# Side-chain swaps in an antibody against a lipoyl-binding domain

The target was a bacterial lipoyl-binding domain-containing protein: MAEIINMPRLSDTMEEGTLAKWFKKVGDSVKEGEILAEIETDKATMEFESFHDGVLLHIGIDEGSTAPVDSIIAVIGSKGEDISSIIKVVV

The starting antibody Fv, numbered sequentially along each chain, was: VH: QVQLVQSGAEVKKPGSSVKVSCKASGGTSRKLAVSWVRQAPGQGLEWMGGIFPVYGAINYAQKFQGRVTITADESTSTAYMELSSLRSEDTAVYYCARLRPFQSTIIMSVWGQGTTVTVSS VL: QSVLTQPPSVSEAPRQRVTISCSGSSSKTEGLGINWYQQLPGKAPKLLIYYNDKRASGVSDRFSGSKSGTSASLAISGLQSEDEADYYCAAFERSLVQFVFGGGTQLTVL

Predicted complex (target, then binder):
């Protein structure tokens, strides 16, 4: 149903990554294959694209910020879809 | 929507080389990330090598190291695979596939139509 | 290098359910994401399932994937004649920057 995009693990020693650039904002429509963001590594910039058509429902990390591997960086789904169970709002 | 279009079928003699092209179109990506996979008649899929921009690398399966060369022309969005010292066992369909990172894996998300290479005397 | 083992063939009647296994050769395969590809007769492979259990765009919900430990499964429910194809599991070994494919499974719908 909802597509969850997590900070990738690009090497066995990678602990975190930096969000270099967002090309979309919450509420934007996205198409399969459309570039959503770039992640910066010490070797290269990685492009992220959507695997599905949908709406960008959530952004988990701001442009220029760093997040741990496996952190949720985006959620794509149907307009108005309830994603509260995905984006763990209490700690 | 990314599409991969490969060059046409080839008939080659043993000992020669073949160079197959794979042109990407229809995407917004600025980086050419592709893999080459072959399939001999009646056999399974066999990974040959690929271009991995996320690692800044071109890498090859050990079996093909020394016989395969993978290159890219970013200005035309075209990747090439050249296999040298051809033998009859190299008769196969050769596929290119677009690579997309996801989590801890990389996915072959879109495949070319395949290029039949026949090696016969 | 890691090995992914699949049964060479499976068969099942129309409208029934079939599973195709993909077993890793070592404990290292436990952490790999498994992708599944469908190859219809005479066609190029097509991405079916990515990262163990996520369906590619346009893939019917009759297809589902799962993984437990070093073993992964593709399940197909409500079998139809157009499901007759070869199915491959695959993984990317990022420490080696290499792909590995299973040997493939030929599905027959009888």
């Amino acid at each position: 149903m909802a597509e969850i995009i997590n900070m990738p693990r690009l090497s066995d020693t990678m602990e975190e990554g930096t969000l270099a650039k967002w090309f979309k904002k919450v509420g934007d429509s996205v198409k399969e294959g459309e570039i959503l963001a770039e992640i910066e590594t010490d070797k290269a910039t990685m492009e992220f694209e959507s695997f599905h058509d949908g709406v960008l429902l959530h952004i988990g990390i701001d442009e220029g910020s760093t997040a741990p591997v496996d952190s949720i960086i985006a959620v794509i789904g149907s307009k108005g879809e309830d994603i509260s169970s995905i984006i763990k709002v209490v700690v | 929507q990314v599409q991969l279009v490969q060059s046409g079928a080839e008939v080659k003699k043993p000992g020669s080389s073949v160079k197959v092209s794979c042109k990407a179109s229809g995407g917004t990506s600025r980086k050419l990330a592709v893999s080459w996979v072959r399939q001999a008649p009646g056999q399974g899929l066999e990974w040959m090598g690929g271009i991995f921009p996320v690692y800044g690398a071109i890498n090859y399966a050990q079996k093909f190291q020394g016989r395969v060369t993978i290159t890219a022309d970013e200005s035309t969005s075209t990747a090439y695979m050249e296999l040298s010292s051809l033998r009859s066992e190299d008769t196969a369909v050769y596929y290119c596939a677009r690579l997309r990172p996801f989590q801890s894996t990389i996915i072959m998300s879109v495949w070319g139509q395949g290029t039949t290479v026949t090696v016969s005397s | 290098q890691s090995v992914l083992t699949q049964p060479p063939s499976v068969s099942e009647a129309p409208r029934q359910r079939v599973t195709i296994s993909c077993s890793g050769s070592s404990s290292k395969t436990e952490g790999l994401g498994i992708n599944w590809y469908q190859q219809l007769p005479g066609k190029a492979p097509k991405l079916l399932i990515y990262y163990n259990d996520k369906r590619a765009s346009g893939v019917s919900d009759r297809f589902s994937g799962s993984k437990s430990g070093t073993s992964a499964s593709l399940a197909i429910s409500g079998l139809q004649s157009e499901d007759e194809a070869d199915y491959y599991c695959a993984a990317f070994e990022r420490s080696l920057v290499q792909f590995v494919f299973g040997g493939g499974t030929q599905l027959t719908v009888l």

All structures and binding effects described here were predicted; none were measured.

## 1. Heavy-chain T28M, S29R, K31F and Q103W

After heavy-chain T28M, S29R, K31F and Q103W, predicted affinity fell below that of the starting template. Arg29 formed a salt bridge with target Glu47, but Phe31 and Trp103 lacked their predecessors' hydrogen bonds to the backbone of target Thr45 and Arg9. Heavy-chain Arg30 also lost its backbone bond to Glu47. These losses may have outweighed the new charge pair.

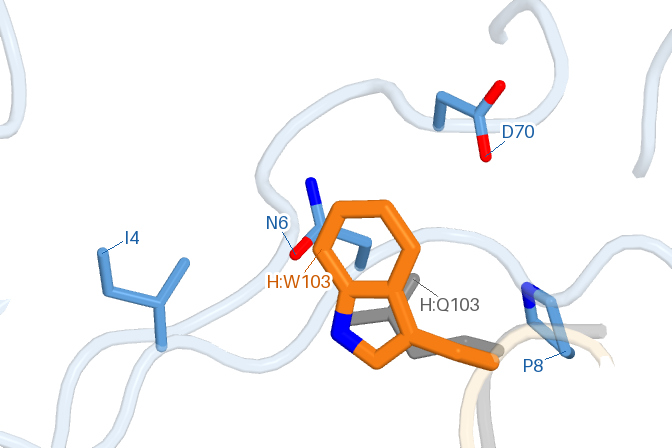
Heavy-chain Q103W is shown near target Asn6 and Pro8, with the old side chain gray, the new one orange and target residues blue. Dashes in these pictures mark polar contacts in a single prediction; a bond that most other predictions lack is treated as absent in the text.

## 2. Heavy-chain R100F and S104A, light-chain A56V and R94Y

For heavy-chain R100F and S104A with light-chain A56V and R94Y, computed affinity was lower than the template's. Phe100 still lay against target Glu49 and Phe51, but could not reproduce arginine's salt bridge to Glu49 or hydrogen bond to the Ser50 backbone. Tyr94 reduced a salt bridge with target Asp12 to a hydrogen bond. New packing between Val56 and target Phe51 apparently did not compensate.

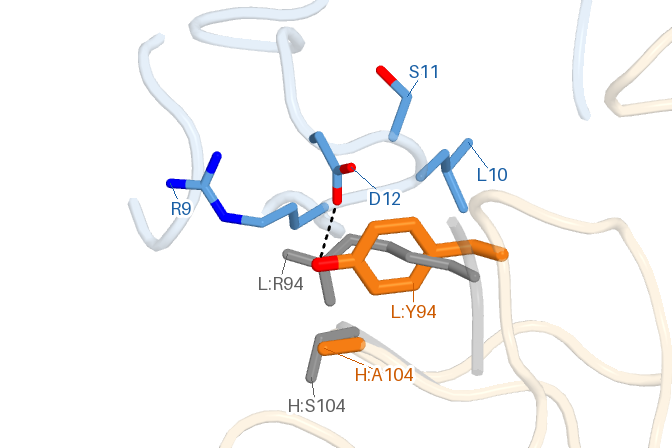
Light-chain R94Y and heavy-chain S104A are shown beside target Arg9 through Asp12.

## 3. Heavy-chain K31P, F102L and S104T, light-chain S57G

The variant with heavy-chain K31P, F102L and S104T and light-chain S57G had an estimated affinity far below the template's. Previously, Lys31 had hydrogen-bonded to the target Thr45 backbone, Phe102 had rested on target Phe51, and Ser57 had bonded to target Glu32. The new complex could not be modelled reliably, so its contacts offered no explanation.

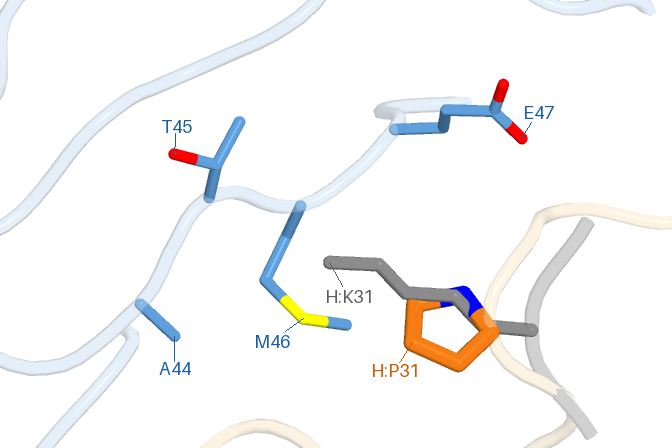
Heavy-chain K31P is shown beside target Ala44 through Glu47.

## 4. Heavy-chain R98W and F102Y

The sequence containing heavy-chain R98W and F102Y was predicted to bind more tightly and became the template. Trp98 gave up a salt bridge to target Glu49 and made no lasting contact, while Tyr102 kept the packing on target Phe51. The benefit may have been indirect: heavy-chain Arg100 gained a salt bridge to target Glu32, and heavy-chain Gln103 traded a hydrogen bond to the target Asn6 side chain for bonds to the Ile4 and Asn6 backbone.

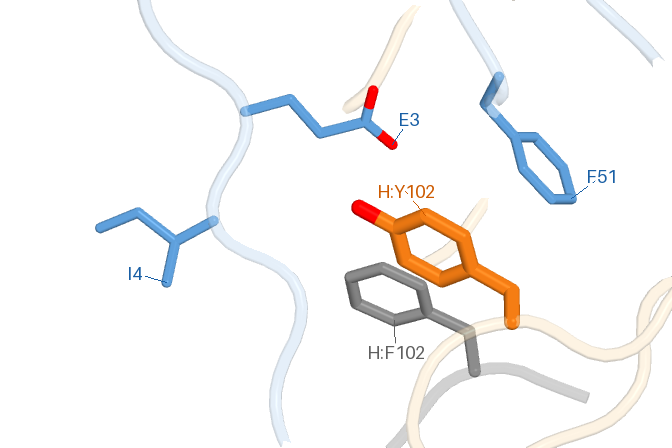
Heavy-chain F102Y is shown with target Glu3, Ile4 and Phe51.

## 5. Heavy-chain S29R and R100E

After heavy-chain S29R and R100E, predicted affinity was far lower than the template's. Ser29 had only grazed target Glu47, whereas Arg100 had paired with target Glu32 and Glu49. No dependable structure emerged, but placing glutamate among those carboxylates plausibly turned attraction into repulsion.

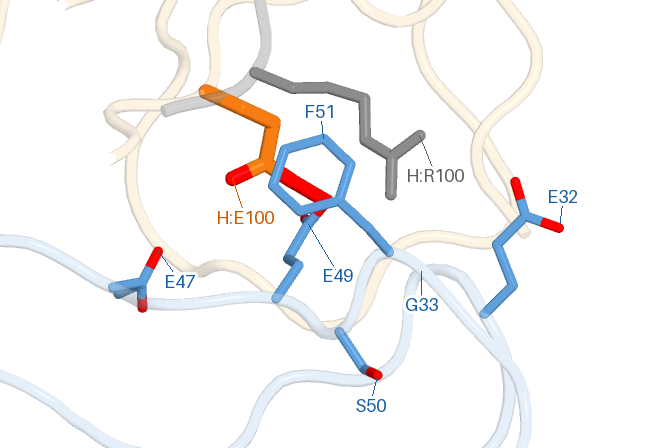
Heavy-chain R100E is shown with target Glu32, Glu49, Ser50 and Phe51.

## 6. Heavy-chain Y102V, light-chain Y50H

Heavy-chain Y102V with light-chain Y50H gave a much lower computed affinity than the template. Both new residues still touched target Phe51, but light-chain His50 lacked tyrosine's hydrogen bond to target His52, and heavy-chain Gln103 lost its bond to the target Asn6 backbone. The smaller side chains probably covered the Phe51 ring less well, although their effects could not be separated.

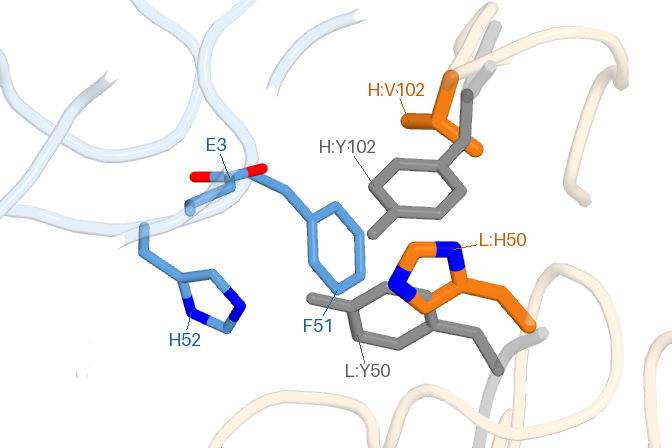
Heavy-chain Y102V and light-chain Y50H are shown with target Glu3, Phe51 and His52.

## 7. Heavy-chain S29R and P101L

The heavy-chain S29R and P101L variant's affinity was estimated to exceed the template's, and both swaps were carried forward. Where serine had scarcely reached the target, Arg29 lay along target Ile35 and Glu47 and formed a salt bridge with Glu49. Leu101 extended proline's contact with target Met46 to Pro8, Leu10 and Phe48. Charge pairing and fuller burial of this hydrophobic patch may both have helped.

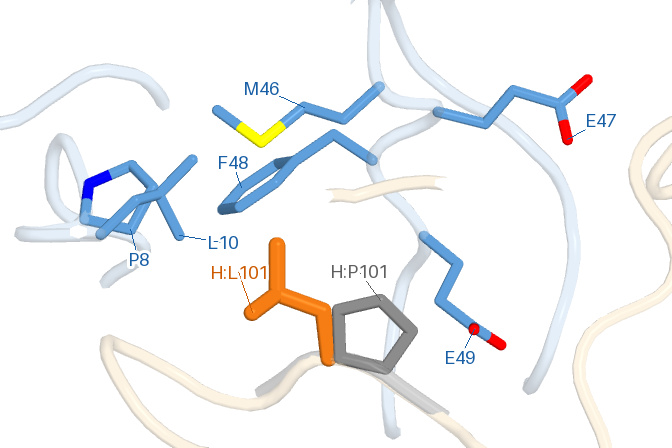
Heavy-chain P101L is shown with target Pro8, Leu10, Met46 and Phe48.

## 8. Heavy-chain T28S, R29S, S104T and I107V

The sequence containing heavy-chain T28S, R29S, S104T and I107V was predicted to bind far more loosely than the template. Neither new serine held a stable contact, so Arg29's packing and salt bridge vanished, and neighbouring residues 30 and 31 lost their backbone bonds to target Glu47. Thr104 dropped serine's bond to the target Arg9 backbone, while Val107 still met target Phe51. A weakened grip by the first heavy-chain loop was a likely contributor.

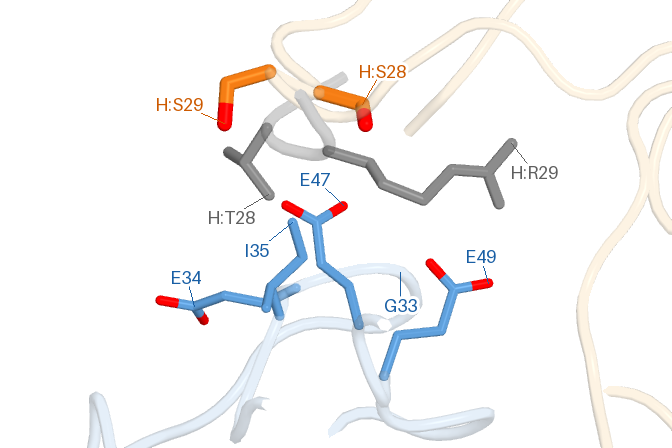
Heavy-chain R29S and T28S are shown with target Glu34, Ile35, Glu47 and Glu49.

## 9. Heavy-chain K31S, V54L and G56E, light-chain R94Q

After heavy-chain K31S, V54L and G56E and light-chain R94Q, modelled affinity was lower than the template's. Ser31 hydrogen-bonded to target Glu47 where lysine had packed, Leu54 reached target Leu10, and Glu56 met target Lys43. Gln94 exchanged a salt bridge with target Asp12 for a bond to the Arg9 backbone. However, both it and heavy-chain Tyr55 lost packing on Leu10, and light-chain Ser57 released target Glu32, perhaps outweighing the gains.

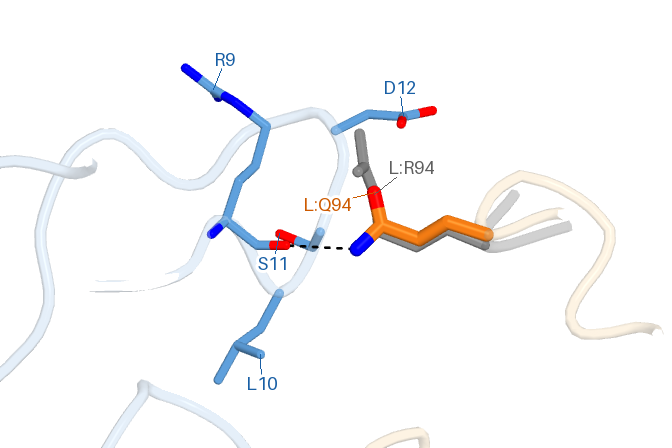
Light-chain R94Q is shown beside target Arg9 through Asp12.

## 10. Heavy-chain T28E, R30T and P53Q, light-chain R94Q

With heavy-chain T28E, R30T and P53Q and light-chain R94Q, computed affinity rose, and this variant became the template. Glu28 and Gln53 replaced glancing contacts with hydrogen bonds to the backbone of target Ile35 and Thr45, respectively, although Glu28 sat near the like-charged target Glu34. Thr30 gave up salt bridges to target Glu38 and Glu47 but hydrogen-bonded to the latter.

Gln94 lost the pairing with target Asp12, removed a positive charge beside target Arg9, and bonded to the Arg9 and Leu10 backbone. Together, the backbone bonds seemingly repaid the lost salt bridges. R94Q had also appeared in variant 9, so it did not ensure a gain.

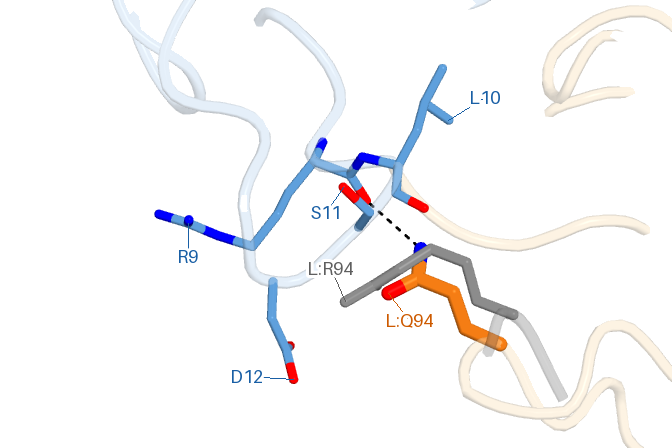
Light-chain R94Q is shown with target Arg9, Leu10, Ser11 and Asp12.

## 11. Heavy-chain Y102F and I107E, light-chain S57E and Q94R

The variant with heavy-chain Y102F and I107E and light-chain S57E and Q94R was estimated to have far less affinity than the template. Phe102 stayed on target Phe51, but Glu107 put a charge against that nonpolar ring. Glu57 bonded to target His52 and the Asp53 backbone, yet approached Asp53's negative charge. Arg94 regained target Asp12 at the expense of glutamine's backbone bonds. Poorly placed charges probably contributed to the decline.

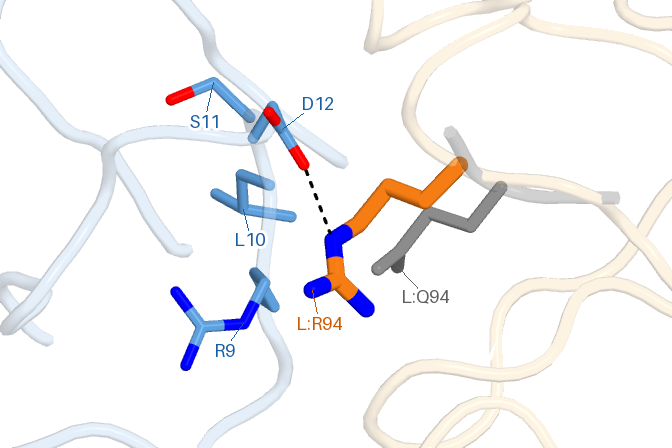
Light-chain Q94R is shown beside target Arg9 through Asp12.

## 12. Heavy-chain V54I and G56D

The sequence containing heavy-chain V54I and G56D was expected to bind more loosely than the template. Ile54 kept valine's contact with target Met46 but lost Leu10, and Asp56, like glycine, only brushed target Lys43 and Ala44. Poorer hydrophobic fit or the loss of glycine's flexibility may have mattered, but the contacts did not settle which.

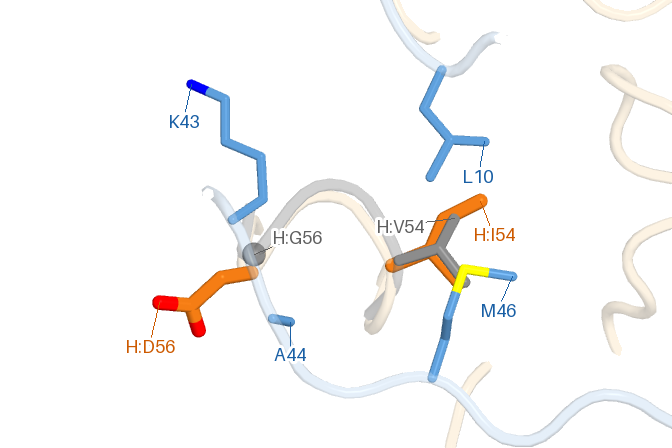
Heavy-chain V54I and G56D are shown with target Leu10, Lys43, Ala44 and Met46.

## 13. Heavy-chain Y55M, light-chain Q94W

After heavy-chain Y55M and light-chain Q94W, predicted affinity dropped far below the template's. Met55 lay against target Ser11, whereas tyrosine had covered Leu10. Trp94 touched both residues but lacked glutamine's bonds to the target backbone. Heavy-chain Gln53 and Ser104 lost theirs too, suggesting that bulk was a poor substitute for well-aligned polar groups.

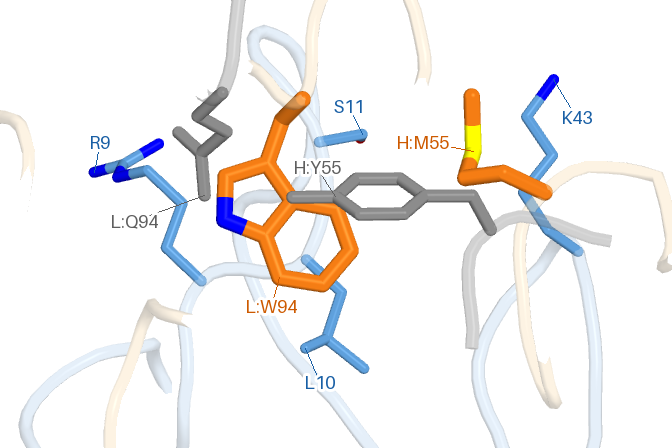
Light-chain Q94W and heavy-chain Y55M are shown with target Arg9, Leu10, Ser11 and Lys43.

## 14. Heavy-chain R100W and S104Q

For heavy-chain R100W and S104Q, computed affinity was much lower than the template's. Trp100 retained contact with target Phe51 but forfeited the salt bridges to Glu32 and Glu49 and the bond to Ser50. Heavy-chain Ile107 and light-chain Tyr50 also came off Phe51. Gln104 added hydrogen bonds to target Asp70 and the Met7 backbone, apparently too little to offset that disruption.

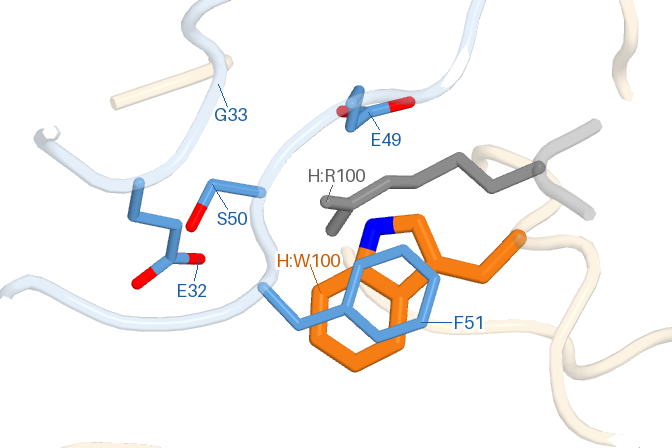
Heavy-chain R100W is shown with target Glu32, Glu49, Ser50 and Phe51.

## 15. Heavy-chain E28T, Q53P and A57T, light-chain V97I

The variant with heavy-chain E28T, Q53P and A57T and light-chain V97I had a lower estimated affinity than the template. Thr28 preserved the bond to the target Ile35 backbone but not the packing on Glu34. Pro53, which cannot donate a hydrogen bond, lost the link to target Thr45, and heavy-chain Leu101 slipped off target Pro8. These losses seemed the likelier cause, since neither Thr57 nor Ile97 engaged the target consistently.

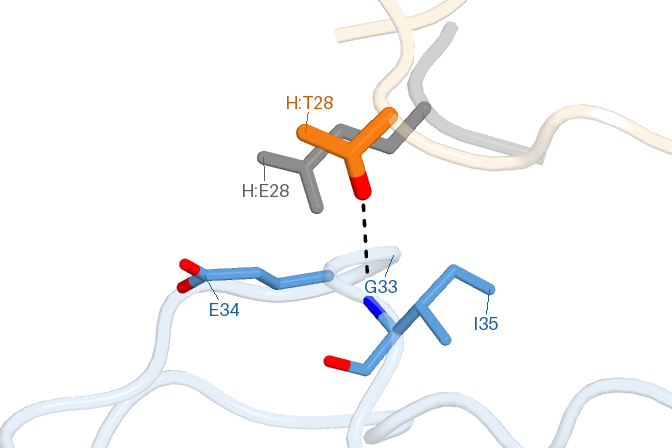
Heavy-chain E28T is shown with target Gly33, Glu34 and Ile35.

## What the predictions favored

The best design was variant 10, predicted to bind far more tightly than the start, with a confidently modelled interface. It carried heavy-chain T28E, S29R, R30T, P53Q, R98W, P101L and F102Y, plus light-chain R94Q.

Its sequence was: VH: QVQLVQSGAEVKKPGSSVKVSCKASGGERTKLAVSWVRQAPGQGLEWMGGIFQVYGAINYAQKFQGRVTITADESTSTAYMELSSLRSEDTAVYYCAWLRLYQSTIIMSVWGQGTTVTVSS VL: QSVLTQPPSVSEAPRQRVTISCSGSSSKTEGLGINWYQQLPGKAPKLLIYYNDKRASGVSDRFSGSKSGTSASLAISGLQSEDEADYYCAAFEQSLVQFVFGGGTQLTVL

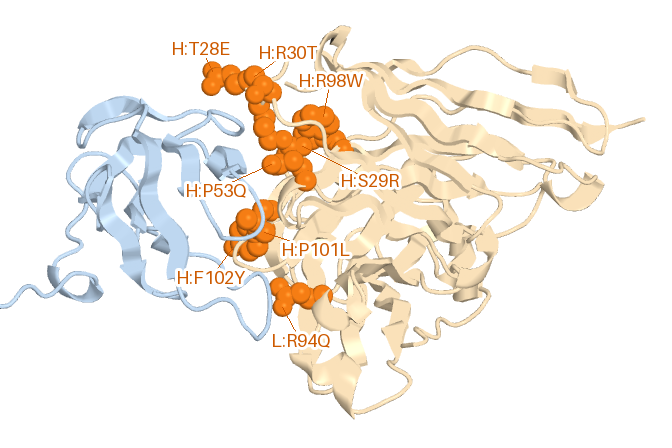
The final complex is shown with the target pale blue, the antibody pale orange and side chains that differ from the start as orange spheres.

Because swaps came in groups, preferences at single positions remained inferences. The predictions favored arginine at heavy-chain 29 and 100, facing the acidic surface of target Glu32, Glu47 and Glu49. Target Phe51 was best surrounded by aromatic or nonpolar side chains: heavy-chain Tyr102 and Ile107 and light-chain Tyr50. The patch of target Pro8, Leu10 and Met46 similarly suited heavy-chain Val54, Tyr55 and Leu101.

Around these patches, the models favored polar residues bonded to the target backbone, namely heavy-chain Glu28, Gln53 and Ser104 and light-chain Gln94, with heavy-chain Thr30 and Lys31 holding target Glu47. They disfavored variants that replaced heavy-chain Arg100, put smaller or acidic side chains against target Phe51, or traded backbone hydrogen bonds for bulky rings.